The target is a co-chaperone DjlA N-terminal domain-containing protein from Opitutaceae, possibly represented here by a single domain.

Target sequence: MSFRKVEKPKAPLPQKEREAIVDLLHLCLYADAHIALNEGEVVSDLVETIGWDTNLSFSSYESKSIAAARAAKESPAAKQEFLSFAAERLQTKESQTLALDVCKRLFYADGSTAENESALLAEIRAALKK

Starting minibinder sequence: MSEYERIVEEVREEVKTVSDNMLHFMRLASYIIIDKGREEGEKGLEEMGMKALAVVEAQIAKREQ

All structures, and all judgments of whether a change strengthens, weakens or preserves binding, are computed rather than measured.

## Trial 1: F25H+A54S

Binder F25, in helix 2, packs against target E39, G40 and V43, while binder A54, in helix 3, makes no stable contact. The binder bearing F25H+A54S is predicted to outperform the starting design and becomes the baseline.

H25 lies against target A36, G40 and V43 and hydrogen-bonds to the A36 backbone. S54 stays off the interface, and binder E39 now sits near the like-charged target E74. The new hydrogen bond may help, but neither substitution is tested alone, so neither can take the credit.

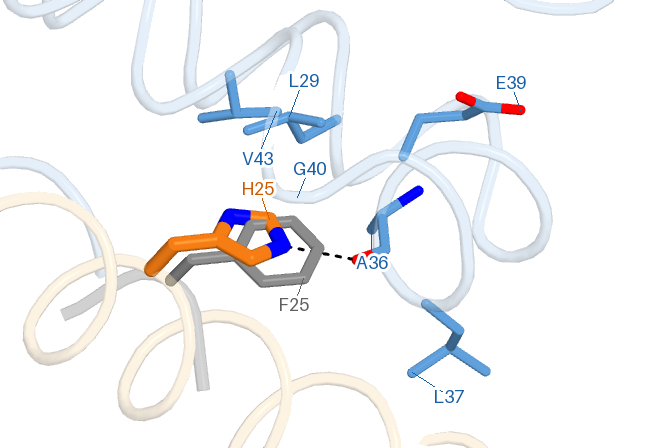
F25H is shown with target L29, A36, L37, E39, G40 and V43, with the old side chain in gray, the new one in orange and target residues in blue. In every panel, a dashed line is a polar contact in that particular model; the text goes by what most predictions agree on, which may be fewer bonds.

## Trial 2: E39H

Binder E39, in helix 2, forms a salt bridge with target K73 but also lies near the acidic target E74. In silico, the E39H variant's affinity declines relative to the baseline, and E39 is retained.

H39 has no lasting contact with the target. Losing the salt bridge apparently costs more than is gained by relieving the repulsion.

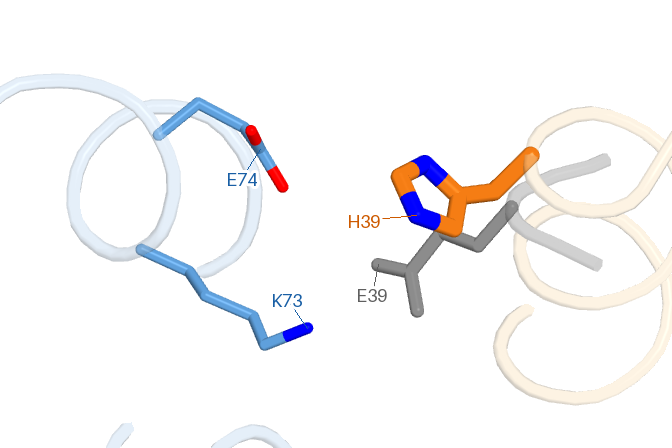
E39H is shown with target K73 and E74.

## Trial 3: A29H

Binder A29, in helix 2, only grazes target A36 and L37. With A29H, predicted affinity for the target falls sharply, and the substitution is discarded.

The variant cannot be placed reliably on the target, so its contacts are unknown. A likely explanation is that the gap beside this target loop admits a methyl group but not an imidazole ring.

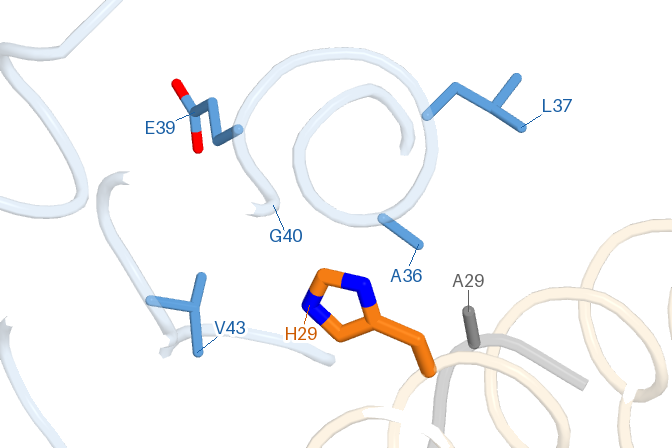
A29H is shown with target A36, L37, E39, G40 and V43.

## Trial 4: D35E

Binder D35, in helix 2, hydrogen-bonds to target Y30 and forms a salt bridge with target R70. The binder bearing D35E is predicted to underperform the baseline by a wide margin, so D35 stays.

No dependable bound structure emerges. Glutamate keeps the charge but adds a methylene group, which may carry the carboxylate past the point where it can engage both partners.

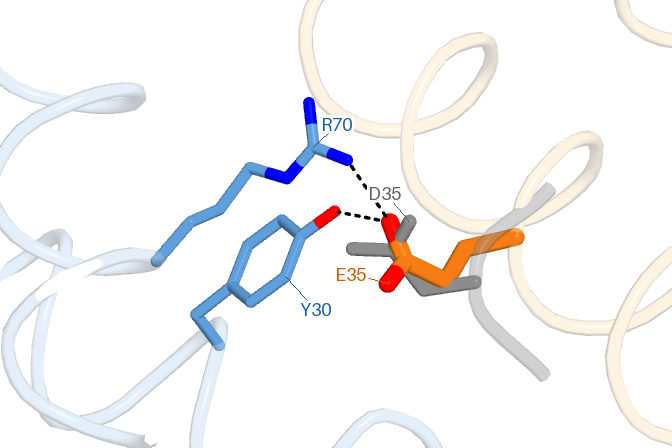
D35E is shown with target Y30 and R70.

## Trial 5: H24F

Binder H24, in helix 2, rests against target F58, S59 and E62. In silico, the H24F variant's affinity improves over the baseline, and the substitution is carried forward.

F24 packs against target F58 and S59, so it gains no new partner. Its larger, less polar ring probably makes a better neighbor for F58 and is cheaper to remove from water than histidine.

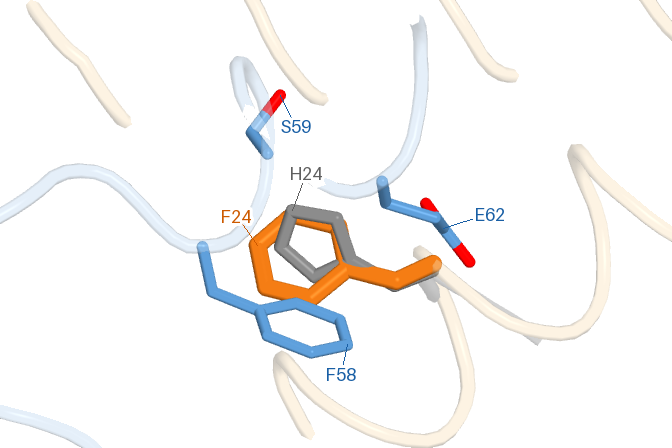
H24F is shown with target F58, S59 and E62.

## Trial 6: I32M

Binder I32, in helix 2, contacts target Y30 and A33. With I32M, modelled affinity drops steeply, and the baseline keeps I32.

M32 retains both partners and also reaches target L29 and A36, so the contacts alone do not explain the loss. The longer, more flexible methionine may crowd a site that suits compact isoleucine. Touching more residues does not necessarily mean fitting better.

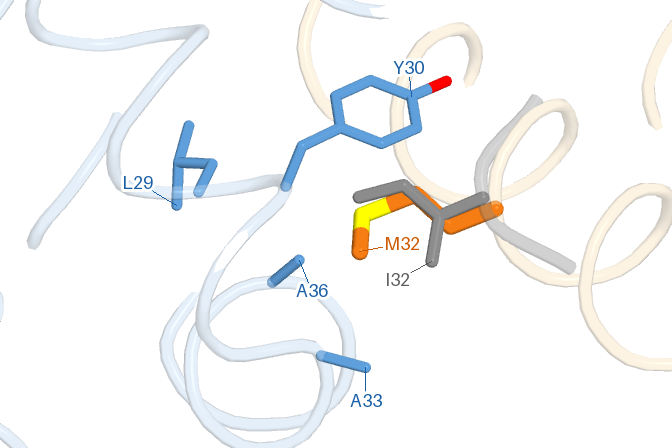
I32M is shown with target L29, Y30, A33 and A36.

## Trial 7: D35E

D35E is tested again, now in the baseline containing F24, where binder D35 still bonds with target Y30 and R70. The variant is predicted to perform far below the baseline and is set aside.

Once more, its position on the target is uncertain. The same result in two backgrounds suggests that side-chain length matters here, and that negative charge alone is insufficient.

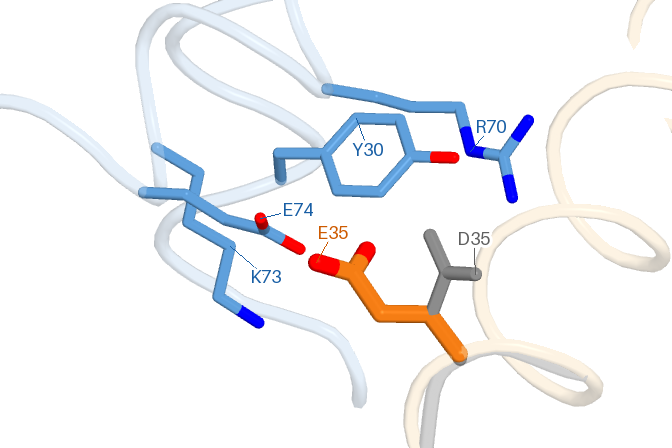
D35E is shown with target Y30, R70, K73 and E74, with the variant superimposed on the earlier design's pose.

## Trial 8: E64K

Binder E64, at the end of helix 3, lightly brushes target S57 and S59. In silico, the E64K variant binds more weakly than the baseline, and E64 is kept.

K64 lies against target L56 instead. Lysine cannot accept hydrogen bonds from the serine hydroxyls as glutamate can, which may matter, although such marginal contacts leave the explanation tentative.

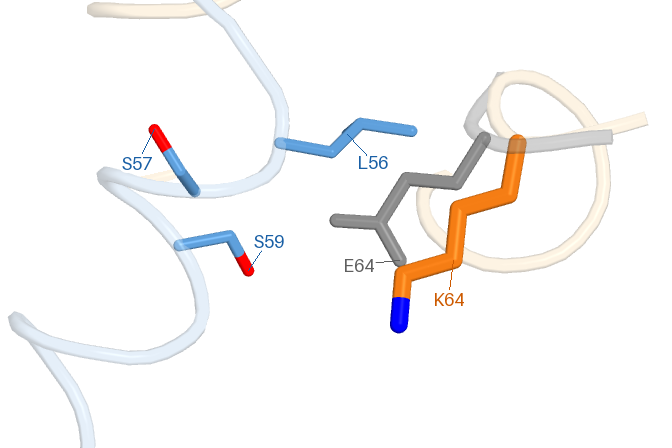
E64K is shown with target L56, S57 and S59.

## Trial 9: F24I

Binder F24 sits against target F58 and S59. With F24I, computed affinity falls far below the baseline, which remains unchanged.

The modelling gives no trustworthy arrangement of the complex. Isoleucine is hydrophobic, but its short, branched side chain presumably cannot replace the flat face that phenylalanine or histidine offers this patch.

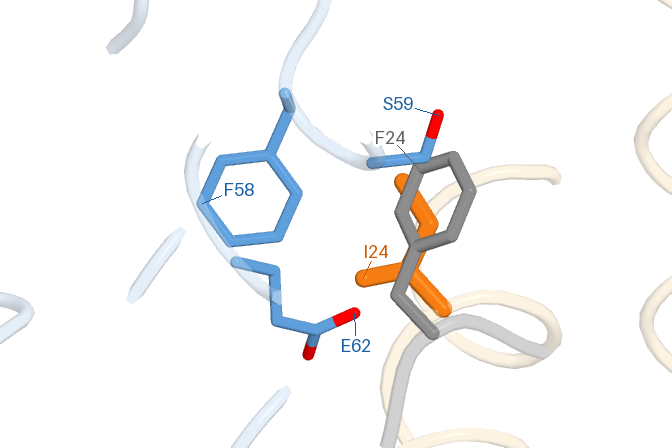
F24I is shown with target F58, S59 and E62.

## Trial 10: H25Y

In the current baseline, binder H25 touches target L29, A36, G40 and V43 and hydrogen-bonds to the A36 backbone. The binder bearing H25Y is expected to outperform the baseline and replaces it.

Y25 preserves the hydrogen bond and the packing against target A36, G40 and V43, but not the L29 contact. No added interaction accounts for the gain. The larger ring may simply cover more of the surface left open by G40, which has no side chain.

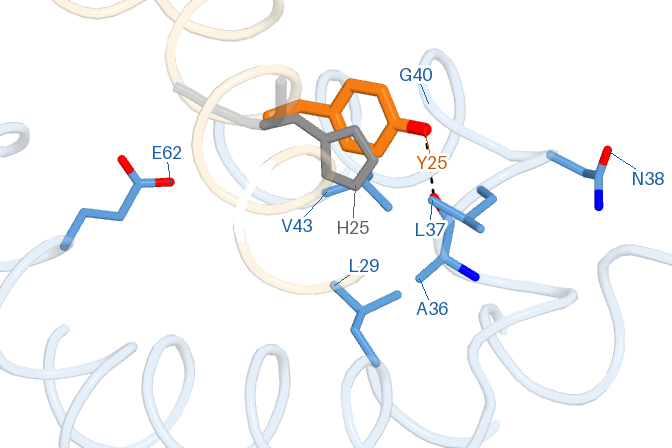
H25Y is shown with target L29, A36, L37, N38, G40, V43 and E62.

## Trial 11: E42D

Binder E42 lies in a loop and has no persistent contact with the target. In silico, the E42D variant's affinity is on par with the baseline, and the substitution is not adopted.

D42 also makes no stable contact. Shortening an acidic side chain away from the interface evidently changes little.

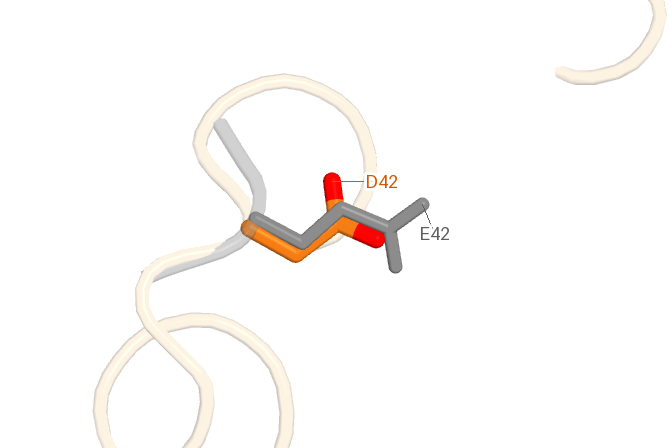
E42D is shown with no target residue close enough to be drawn.

## Trial 12: F24Y

Binder F24 now contacts target F58, S59 and E62. With F24Y, predicted affinity stays about where it was, and F24 remains in the baseline.

Y24 packs against target F58 and S59, and its hydroxyl finds no hydrogen-bonding partner on the target. The ring common to both residues probably does the useful work.

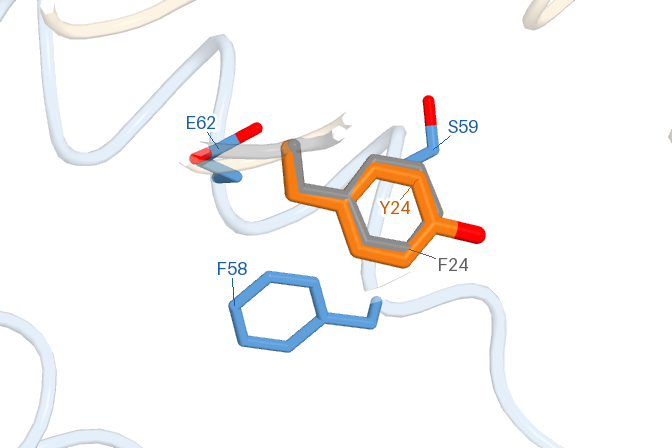
F24Y is shown with target F58, S59 and E62.

## Trial 13: L28V

Binder L28, in helix 2, packs against target L29, Y30 and I66. The binder bearing L28V is predicted to surpass the baseline and becomes the new one.

V28 keeps target L29 and I66 and exchanges Y30 for H26. Neighboring contacts also shift: binder I32 trades target A33 for I35, binder D35 gains packing against target Y30, and binder I33 loses target L37. The smaller side chain may let the helix settle more comfortably into this largely hydrophobic site, despite valine's lower helix propensity.

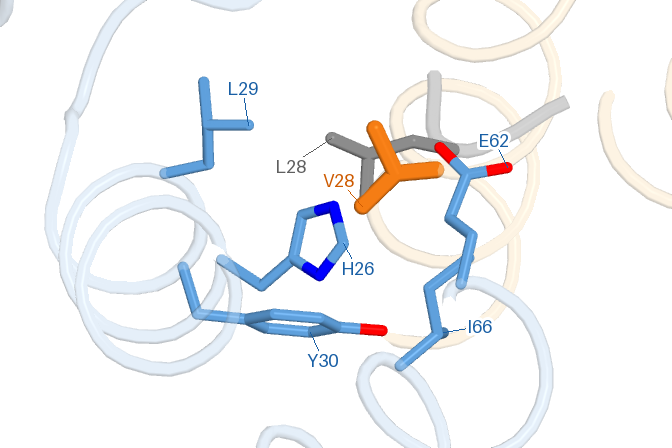
L28V is shown with target H26, L29, Y30, E62 and I66.

## Trial 14: F24S

The ring of binder F24 again lies against target F58, S59 and E62. In silico, the F24S variant's affinity declines markedly relative to the baseline, and F24 is retained.

S24 hydrogen-bonds to target E62 but loses the ring's packing, and binder D35 no longer packs against target Y30. A small polar contact appears to be poor compensation for the aromatic surface.

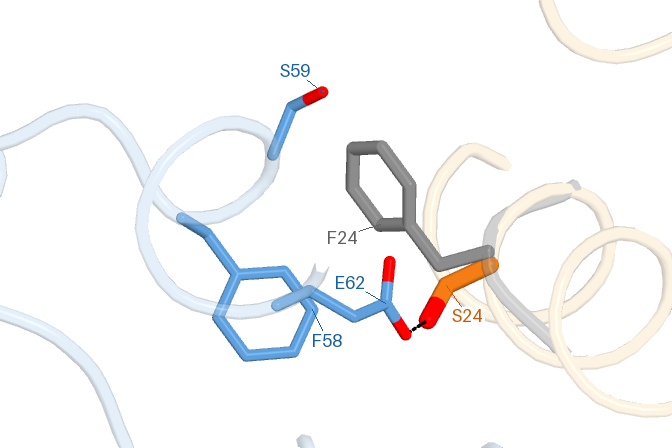
F24S is shown with target F58, S59 and E62.

## Trial 15: R38N

Binder R38, in helix 2, lies close to target R70, another positive charge. With R38N, modelled affinity is essentially unchanged, and the baseline keeps R38.

N38 removes the like-charge pairing and forms no steady contact of its own. The repulsion is probably weak, perhaps because flexible arginines at the edge of the interface are screened by water.

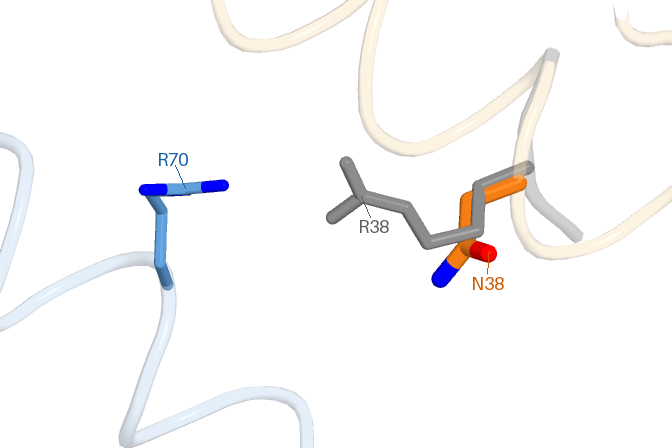
R38N is shown with target R70.

## Trial 16: F24Y+Y25F

Binder F24 contacts target F58, S59 and E62, while binder Y25 packs against target E39, G40 and V43 and hydrogen-bonds to the A36 backbone. The binder bearing F24Y+Y25F is predicted to perform like the baseline, and neither substitution is carried forward.

Both rings keep their packing partners, but F25 cannot form the hydrogen bond. Since F24Y alone was neutral in an earlier background, that bond seems to contribute little here, although compensation between the two substitutions cannot be excluded.

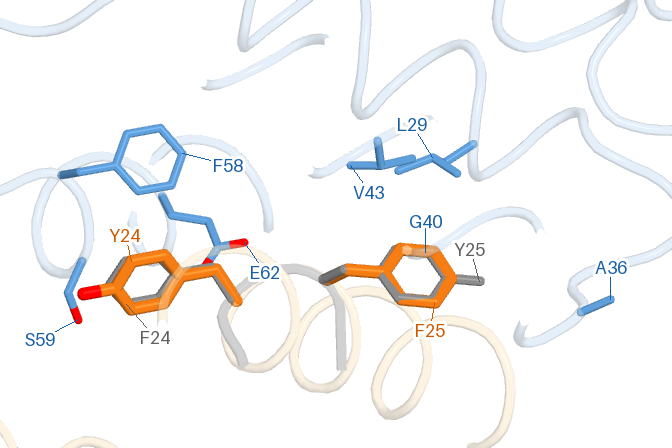
F24Y+Y25F is shown with target L29, A36, G40, V43, F58, S59 and E62.

## Trial 17: M22F

Binder M22, in helix 2, rests on target G40 and E41. In silico, the M22F variant's affinity matches the baseline, and M22 stays.

F22 contacts the same residues. This part of the target helix seems to accept either large nonpolar side chain, with no extra reward for a ring.

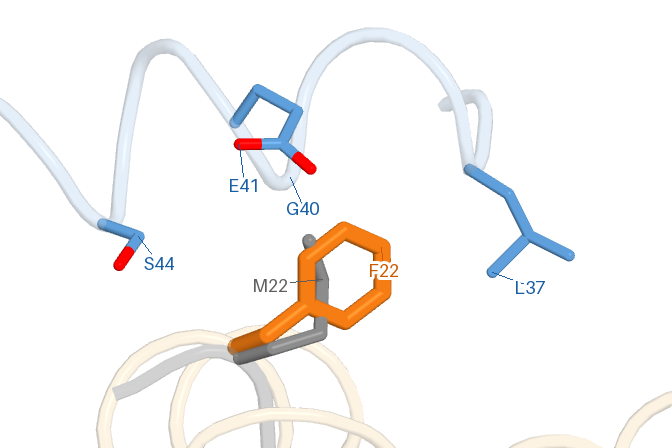
M22F is shown with target L37, G40, E41 and S44.

## Final design

The best design is the baseline established in trial 13, which differs from the start by H24F+F25Y+L28V+A54S. Its interface is modelled with confidence, and it is predicted to bind far better than the starting design.

Final sequence: MSEYERIVEEVREEVKTVSDNMLFYMRVASYIIIDKGREEGEKGLEEMGMKALSVVEAQIAKREQ

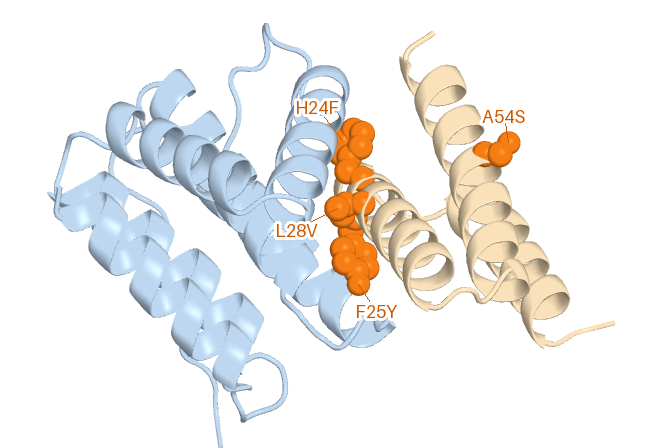
The whole final complex is shown with the target in pale blue, the binder in pale orange and the side chains that differ from the start as orange spheres.

## What the predictions favor

Binder helix 2 carries most of the interface, and the predictions favor two adjacent aromatic rings on it. Position 24 needs a ring against target F58 and S59: phenylalanine and tyrosine do equally well, histidine less well, and isoleucine and serine very poorly. At position 25, over target G40 and V43, tyrosine is preferred to histidine. Phenylalanine also serves alongside Y24, so the hydrogen bond to target A36 may be dispensable.

Further along, the predictions favor compact side chains. These are valine at 28 against target H26, L29 and I66, alanine at 29 beside target A36 and L37, and isoleucine at 32 against target L29, Y30 and I35.

The preferred polar residues are aspartate at 35, joining target Y30 and R70, glutamate at 39, which paired with target K73 when tested, and glutamate at 64, which hydrogen-bonds to target S59 in the final model. Binder N21 (against target S44 and V47), R27 (bonded to target S59 and E62) and Y31 (against target I66 and R70) also belong to the interface, but their requirements are untested. Positions 22, 38 and 42 tolerate the one alternative tried at each.

The computed results argue against removing the ring at 24, enlarging 29, lengthening 32 or 35, and giving up the negative charge at 39 or 64.